# Substitutions in a nanobody directed at a DUF4402 domain-containing protein

The target was a DUF4402 domain-containing protein from Pseudomonadota.

Target sequence: MKSVVVALIALFTLHLAYNASSATTADISTHNSDQFYDINMEILVSGEITSKPRIILKVGGSGSIELSSDEDNYLIAVQTGSPQIESGEVLVPTSFDFTYETQGEAGKINTRMNLPLGQTVYLGSKTNMDGDVQLNASINVIAEAPKW

Starting nanobody, numbered sequentially like the target: EVQLQASGGGLVQAGGSLRLSCAASGRTFSTRAMAWFRQAPGKEREFVTAINWDGSLRSYTDSVKGRFTISRDNAKNTVYLEMNSLKPEDTAVYYCATRRRRGSYIIYDDSGYDYWGQGTQVTVSS

Folding the sequences together gives this model.
Amino acid sequence: MKSVVVALIALFTLHLAYNASSATTADISTHNSDQFYDINMEILVSGEITSKPRIILKVGGSGSIELSSDEDNYLIAVQTGSPQIESGEVLVPTSFDFTYETQGEAGKINTRMNLPLGQTVYLGSKTNMDGDVQLNASINVIAEAPKW
Amino acid sequence: EVQLQASGGGLVQAGGSLRLSCAASGRTFSTRAMAWFRQAPGKEREFVTAINWDGSLRSYTDSVKGRFTISRDNAKNTVYLEMNSLKPEDTAVYYCATRRRRGSYIIYDDSGYDYWGQGTQVTVSS
């Protein structure tokens, strides 16, 4: 009997599908719309982190962030899907479109992948004349948008 | 306490331009992030754009990117939204909102903002 993995998948899958039609609908519905992704990114140039942009979106939402200075311009667009269970792990479908201008060069890193929660993941790099430009990201689920 | 007053809305033909202003009261404006949200009739309030306290981080929802520009003037305690190439879909009440600086990040959800203006109506006719 596949107790642990089936129980985790059945708990999330059956809880969303099964209980949406059953007697506990009112209690479950009080929390449906308050989950968010906390997305932390790292931009590296020649192996050194130069920026740590962060964006907070509703689950399944999309957004972008622009970073501008006298010498550097970065644009990261993020699209997210709902969390999925794959092989017993929670993964988030994501798309990252990173456009940069730095040190007189321009480039793009475009990545689609299913991200695990809580881990910084390499999304890609591009070789420039003065060193590589690299993007990393991590994603977490949080219950409320930060208000501090 | 922060009070926000949005202004500059009006009726404009499609393809036209408007500039919204949001004036803030209080001495802490220069330490706060600012955002514009909008709400069309029968729809949920949605994120339009945001800017961090010093203007180094900006964000735009996809439907307005390239057409809208957010800026701020901390000496005047004011944030601006320049809206160009307006479309009928841009018709909404536009609200400015603020939150504390804590961290250099952009929050897309309206629950992340603690003070709100009363809004200004933008109507784009076809």

All structures and outcomes described here were computed rather than measured, and may not reflect real binding.

## 1. Ser104Leu

Ser104, in the binder's CDR3, only grazed target Arg54. The predicted effect of Ser104Leu was favourable for binding. Leu104 formed a backbone hydrogen bond with target Arg54, and binder Leu57 gained contact with target Leu67. Leucine's greater preference for extended conformations may have encouraged strand pairing. This design became the template.

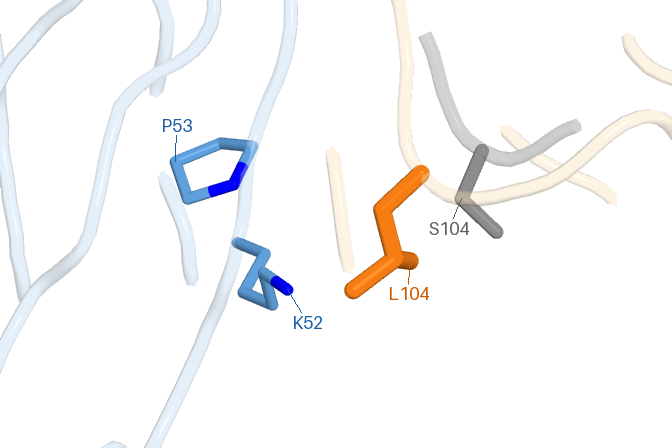
Ser104Leu beside target Lys52 and Pro53, with the old side chain grey, the new one orange and target residues blue. These views use one predicted model apiece and draw its polar contacts as dashes; the discussion ignores those that don't recur across predictions.

## 2. Ser56Gly and Arg101Val

In CDR2, Ser56 shared a backbone hydrogen bond with target Ser68, whereas Arg101 in CDR3 had no stable partner. Under Ser56Gly and Arg101Val, the interaction was predicted to be essentially unaffected. Gly56 kept the bond, which needs no side chain, Val101 remained unengaged, and binder Arg100 met target Trp148. The template was retained.

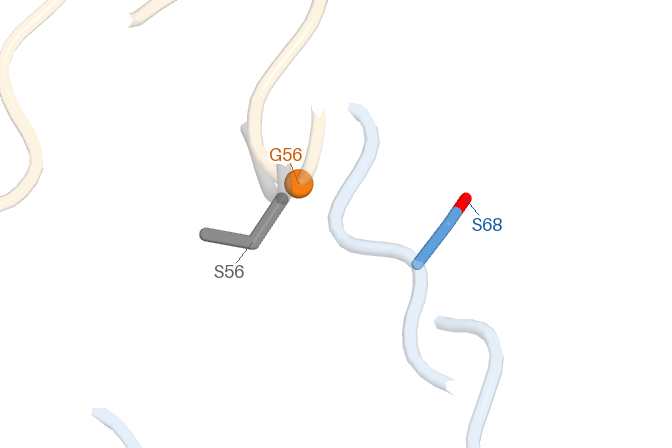
Ser56Gly beside target Ser68.

## 3. Ser56Gly and Arg102Asp

Ser56Gly, opposite target Ser68, was next combined with Arg102Asp, at a CDR3 position lacking steady contacts. Grafting both onto the template loosened its modelled grip, and neither was kept. The backbone bond survived and Asp102 found no partner, so the contacts did not explain the decline.

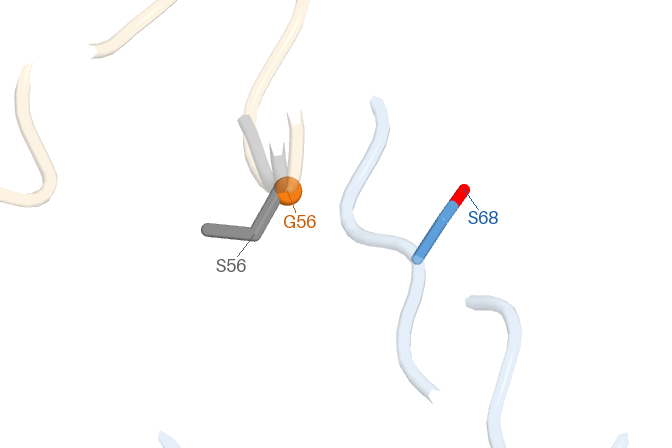
Ser56Gly with target Ser68.

## 4. Tyr108Trp and Asp114Met

Tyr108 of CDR3 lay against target Ile55, Leu57 and Gly63 and hydrogen-bonded to the backbones of target Ile56 and Ser64; binder Asp114 was unengaged. With Tyr108Trp and Asp114Met, the binder was predicted to hold the target far less firmly. No reliable pose emerged, and the pair was discarded. The indole may have been too large, although its effect was not isolated.

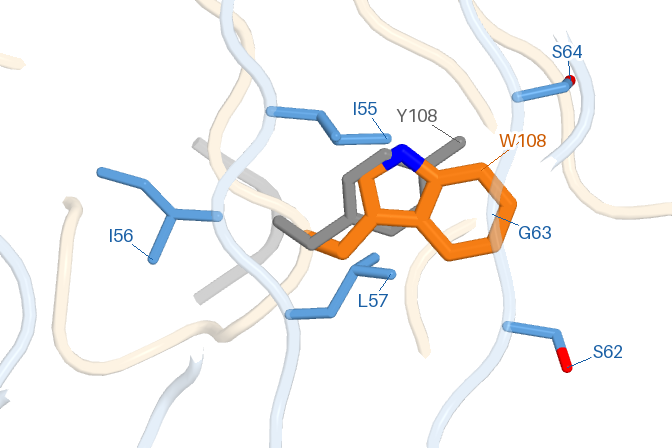
Tyr108Trp among target Ile55, Ile56, Leu57, Ser62, Gly63 and Ser64.

## 5. Arg102Asp

Binder Arg102, still without a lasting contact, was now replaced alone. The binder bearing Arg102Asp was expected to adhere about as well as the template, which remained in place. Asp102 stayed free, while binder Arg100 reached target Trp148. Charge at position 102 apparently mattered little.

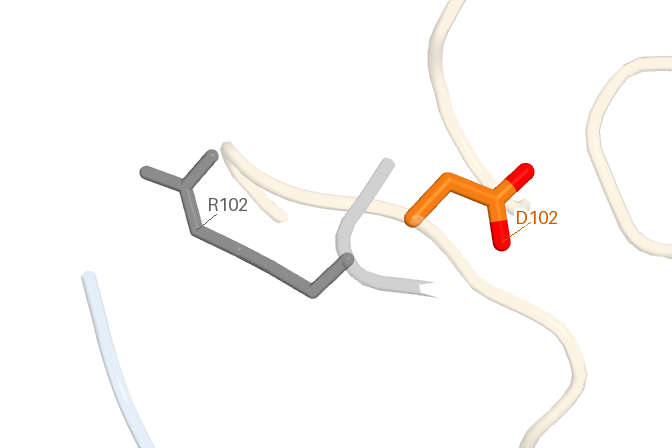
Arg102Asp, with no target residue near enough to draw.

## 6. Tyr108Val and Asp114Lys

This design replaced the binder's ring lying against target Ile55, Leu57 and Gly63, together with its unengaged Asp114. Introducing Tyr108Val and Asp114Lys was predicted to weaken binding. The nanobody adopted a different pose, with Val108 touching target Thr120 and Tyr122 and pairing with the former's backbone; Lys114 remained free. Valine was perhaps too small to anchor the original pose. Neither substitution was retained.

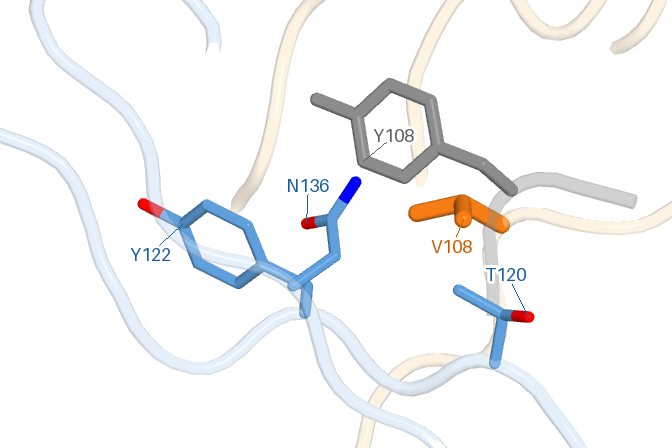
Tyr108Val near target Thr120, Tyr122 and Asn136, with the old binder superposed on the new pose.

## 7. Arg101Val and Ile107Thr

In CDR3, Ile107 rested on target Ile56, while Arg101 had no regular partner. The computed effect of Arg101Val with Ile107Thr was strongly favourable, and both entered the template.

Thr107 touched target Ala145 as well as Ile56. Binder Asp109 also contacted that alanine and bonded to its backbone, while framework Glu44 took over its salt bridge to target Lys58. Binder Ile106 lost contact with target Ile65. Threonine, still β-branched but smaller and more polar, may have accommodated the target's C-terminal tail better, although it was never tested alone.

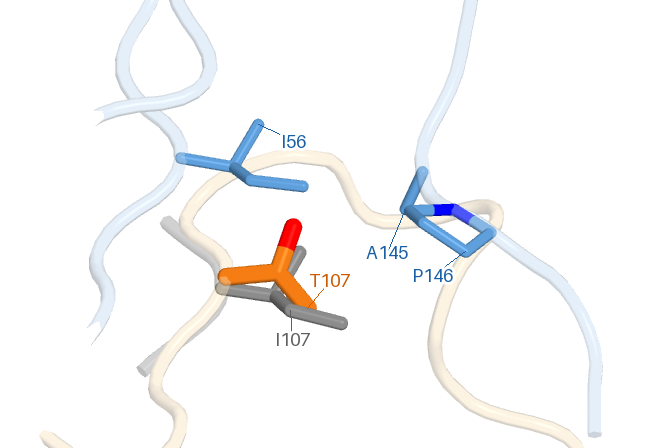
Ile107Thr beside target Ile56, Ala145 and Pro146.

## 8. Ser56Asn and Tyr108Phe

Binder Ser56 paired with target Ser68, and the hydroxyl of binder Tyr108 bonded to the backbone of target Ser64. Under Ser56Asn and Tyr108Phe, the modelled interaction was strongly disfavoured. The binder could not be placed with confidence, and the template stood. Loss of the hydroxyl was a plausible cause, but Asn56 could have contributed.

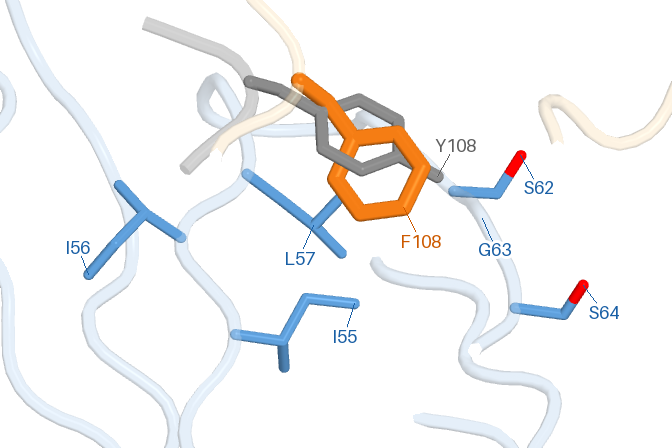
Tyr108Phe among target Ile55, Ile56, Leu57, Ser62, Gly63 and Ser64.

## 9. Arg102Trp

In the current template, binder Arg102 leaned on target Trp148. Grafting in Arg102Trp greatly loosened the predicted grip, and it was rejected. Trp102 only brushed that tryptophan. Since aspartate had been tolerated in design 5, bulk seemed a likelier cause than lost charge.

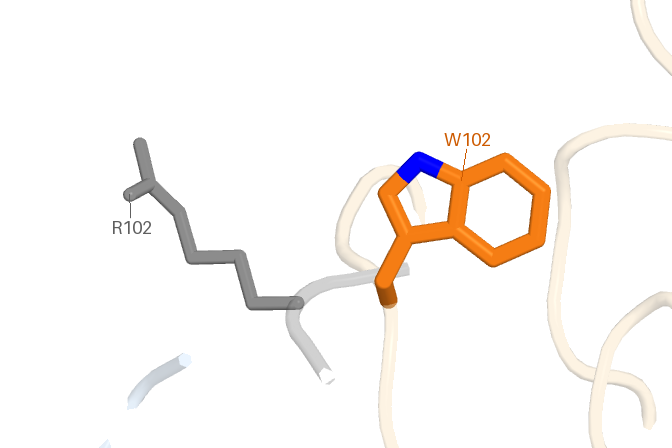
Arg102Trp, with the old binder superposed on the new pose and no target residue close enough to draw.

## 10. Arg58Phe and Tyr105Pro

Arg58 of CDR2 made a backbone bond and a salt bridge with target Glu66, and a hydrogen bond to target Ser68. Tyr105 of CDR3 contacted target Arg54, Ile56 and Trp148. With Arg58Phe and Tyr105Pro, the binder was expected to hold far less firmly, and the design was dropped. No dependable pose was obtained. Phenylalanine cannot make arginine's polar contacts, and proline can distort a strand; either might have been responsible.

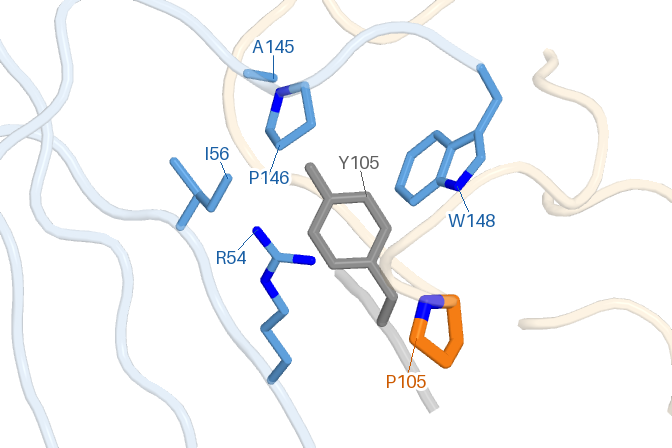
Tyr105Pro superposed on the earlier design's pose, near target Arg54, Ile56, Ala145, Pro146 and Trp148.

## 11. Tyr105Asp and Ser111Gly

Binder Tyr105 lay across target Arg54, Ile56 and Trp148, while Ser111 in CDR3 skimmed target Glu144, Ala145 and Lys147. The binder bearing Tyr105Asp and Ser111Gly was predicted to adhere better than the template, and replaced it.

Asp105 formed a salt bridge with target Arg54, and the Gly111 backbone bonded to target Lys147. Binder Arg99 gained a hydrogen bond to the backbone of target Pro146, and framework Tyr60 met target Glu66, although binder Ile106 left target Ile55. Charge complementarity and a closer approach to the tail may both have helped; their contributions were not separated.

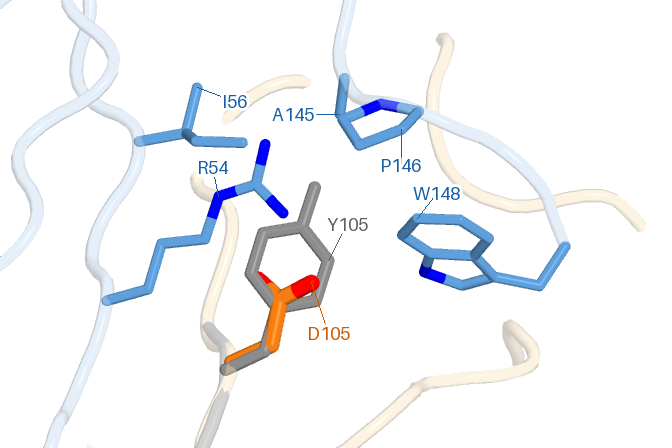
Tyr105Asp near target Arg54, Ile56, Ala145, Pro146 and Trp148.

## 12. Ala33Leu and Arg102Asp

Ala33 in CDR1 had no stable contact, whereas binder Arg102 touched target Trp148. On introducing Ala33Leu and Arg102Asp, predicted binding stayed about the same, so the template was kept. Leu33 remained free, and Asp102 preserved the tryptophan contact. Binder Ile106 regained target Ile55 while binder Asp105 lost its salt bridge, possibly offsetting changes.

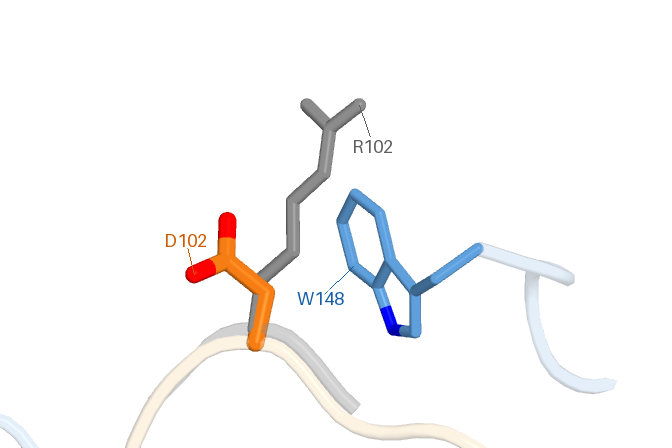
Arg102Asp beside target Trp148.

## 13. Ser56Gly and Arg99Gly

Binder Ser56 paired with target Ser68, and Arg99 of CDR3 bonded to the backbone of target Pro146. The predicted effect of Ser56Gly with Arg99Gly was strongly unfavourable, and neither was adopted. Gly56 kept its bond, but Gly99 made no steady contact. Losing a tether to the tail, or making CDR3 more flexible, could have accounted for this.

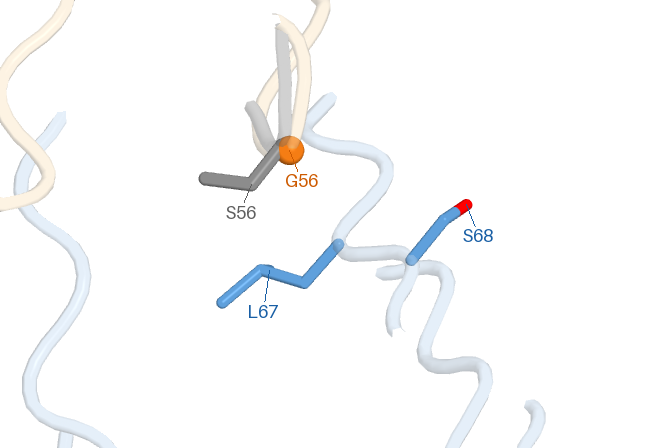
Ser56Gly beside target Leu67 and Ser68.

## 14. Arg99Gly and Asp109Tyr

Binder Arg99 held target Pro146, while Asp109 of CDR3 touched target Phe36 and Ala145 and bonded to the latter's backbone. Under Arg99Gly and Asp109Tyr, the computed interaction was heavily disfavoured, leaving the template unchanged. Tyr109 contacted target Phe36, Glu144 and Ala145, and binder Val101 reached target Trp148. However, both hydrogen bonds disappeared and binder Thr107 left target Ala145. Extra packing apparently could not replace these links to the tail.

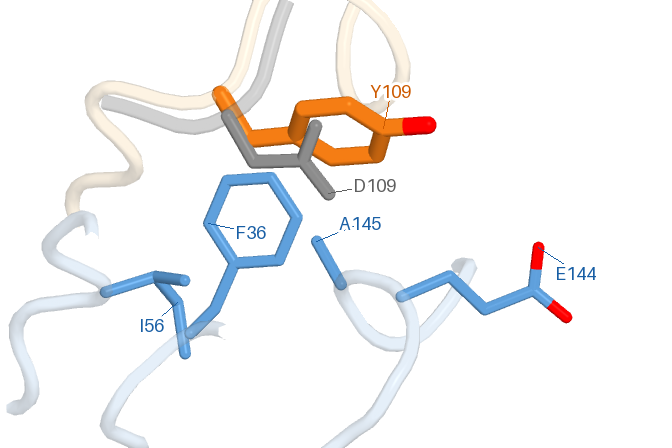
Asp109Tyr among target Phe36, Ile56, Glu144 and Ala145.

## 15. Arg99Lys and Gly111Leu

Binder Arg99 and Gly111 hydrogen-bonded to target Pro146 and Lys147, respectively. Grafting Arg99Lys and Gly111Leu onto the template greatly loosened its modelled grip, and both were discarded. Each bond dwindled to a glancing contact, and binder Thr107 again lost target Ala145. Lysine may have lacked arginine's reach, or leucine may have crowded the tail.

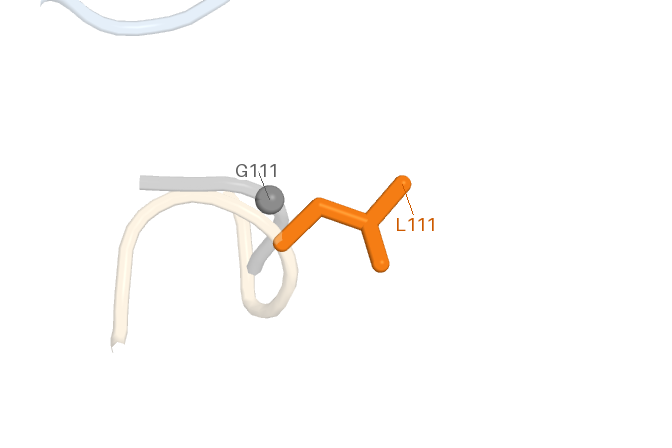
Gly111Leu, with no target residue near enough to draw.

## 16. Ser56Gly

Binder Ser56, paired with target Ser68, was now substituted alone. With Ser56Gly, the binder was predicted to hold about as firmly, and the template was retained. The backbone bond persisted and binder Ile106 regained target Ile55. This implicated Arg99Gly as the main liability in design 13.

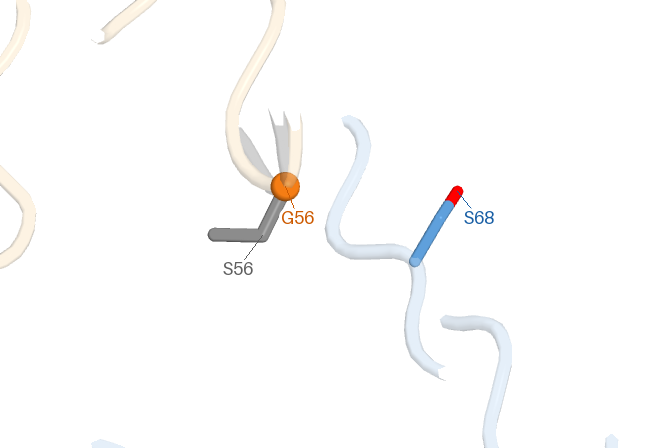
Ser56Gly beside target Ser68, with the old binder superposed on the new pose.

## 17. Tyr108Asn

Binder Tyr108 still spanned target Ile55, Leu57 and Gly63, bonding to the backbones of target Ile56 and Ser64. The binder bearing Tyr108Asn was expected to adhere far worse than the template and was set aside. Asn108 kept its contacts with target Ile56 and Leu57 and bonded to the backbone of target Lys58, but lost the rest. Polarity without the ring's size and reach seemed insufficient.

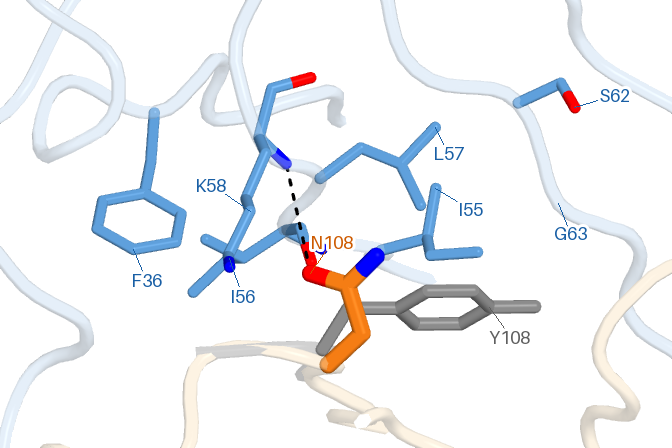
Tyr108Asn among target Phe36, Ile55, Ile56, Leu57, Lys58, Ser62 and Gly63.

## 18. Leu104Ile

Binder Leu104 sat against target Pro53 and Leu67 and paired with the backbone of target Arg54. Introducing Leu104Ile was predicted to weaken binding, so leucine stayed. Ile104 kept these contacts, but neighbouring Asp105 lost its salt bridge. β-Branching may have shifted the local geometry, although design 12 had tolerated losing that bridge, leaving the explanation incomplete.

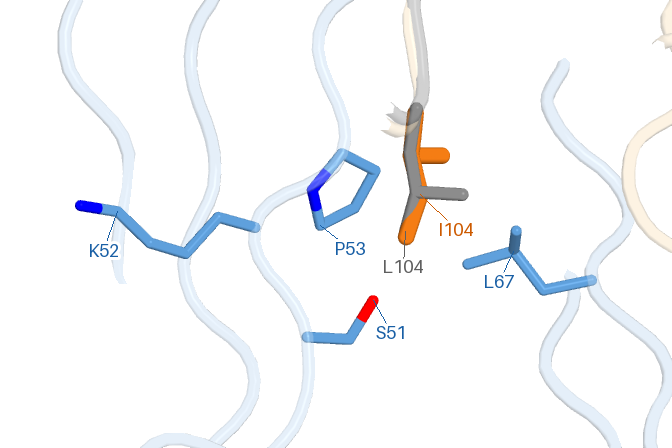
Leu104Ile beside target Ser51, Lys52, Pro53 and Leu67.

## The final design and the target's preferences

Design 11 was the best overall. It carried Arg101Val, Ser104Leu, Tyr105Asp, Ile107Thr and Ser111Gly, had a confidently modelled interface, and was predicted to bind far better than the starting nanobody.

Final sequence: EVQLQASGGGLVQAGGSLRLSCAASGRTFSTRAMAWFRQAPGKEREFVTAINWDGSLRSYTDSVKGRFTISRDNAKNTVYLEMNSLKPEDTAVYYCATRRVRGLDITYDDGGYDYWGQGTQVTVSS

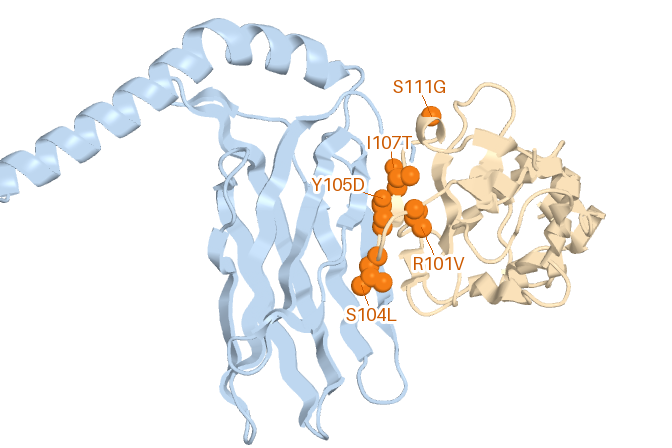
The final complex, with the target pale blue, the binder pale orange and side chains differing from the start as orange spheres.

The predictions favoured a binder that paired with two target strands: binder residues 56–60 along target Ser64–Ser68, and binder residues 104–108 along target Arg54–Ile56. Binder position 56 acted through its backbone and accepted serine or glycine. Position 108 appeared to need tyrosine, whose ring covered a hydrophobic patch while its hydroxyl reached the target backbone. Leucine was preferred at 104, and the best design placed aspartate at 105, opposite target Arg54.

The predictions also favoured holding the target's tail, Ala145–Trp148, with binder Arg99, Thr107, Asp109 and Gly111, although that evidence came from paired substitutions. They argued against replacing binder Tyr108 or Arg99, against tryptophan at 102 or isoleucine at 104, and against combining Arg58Phe with Tyr105Pro.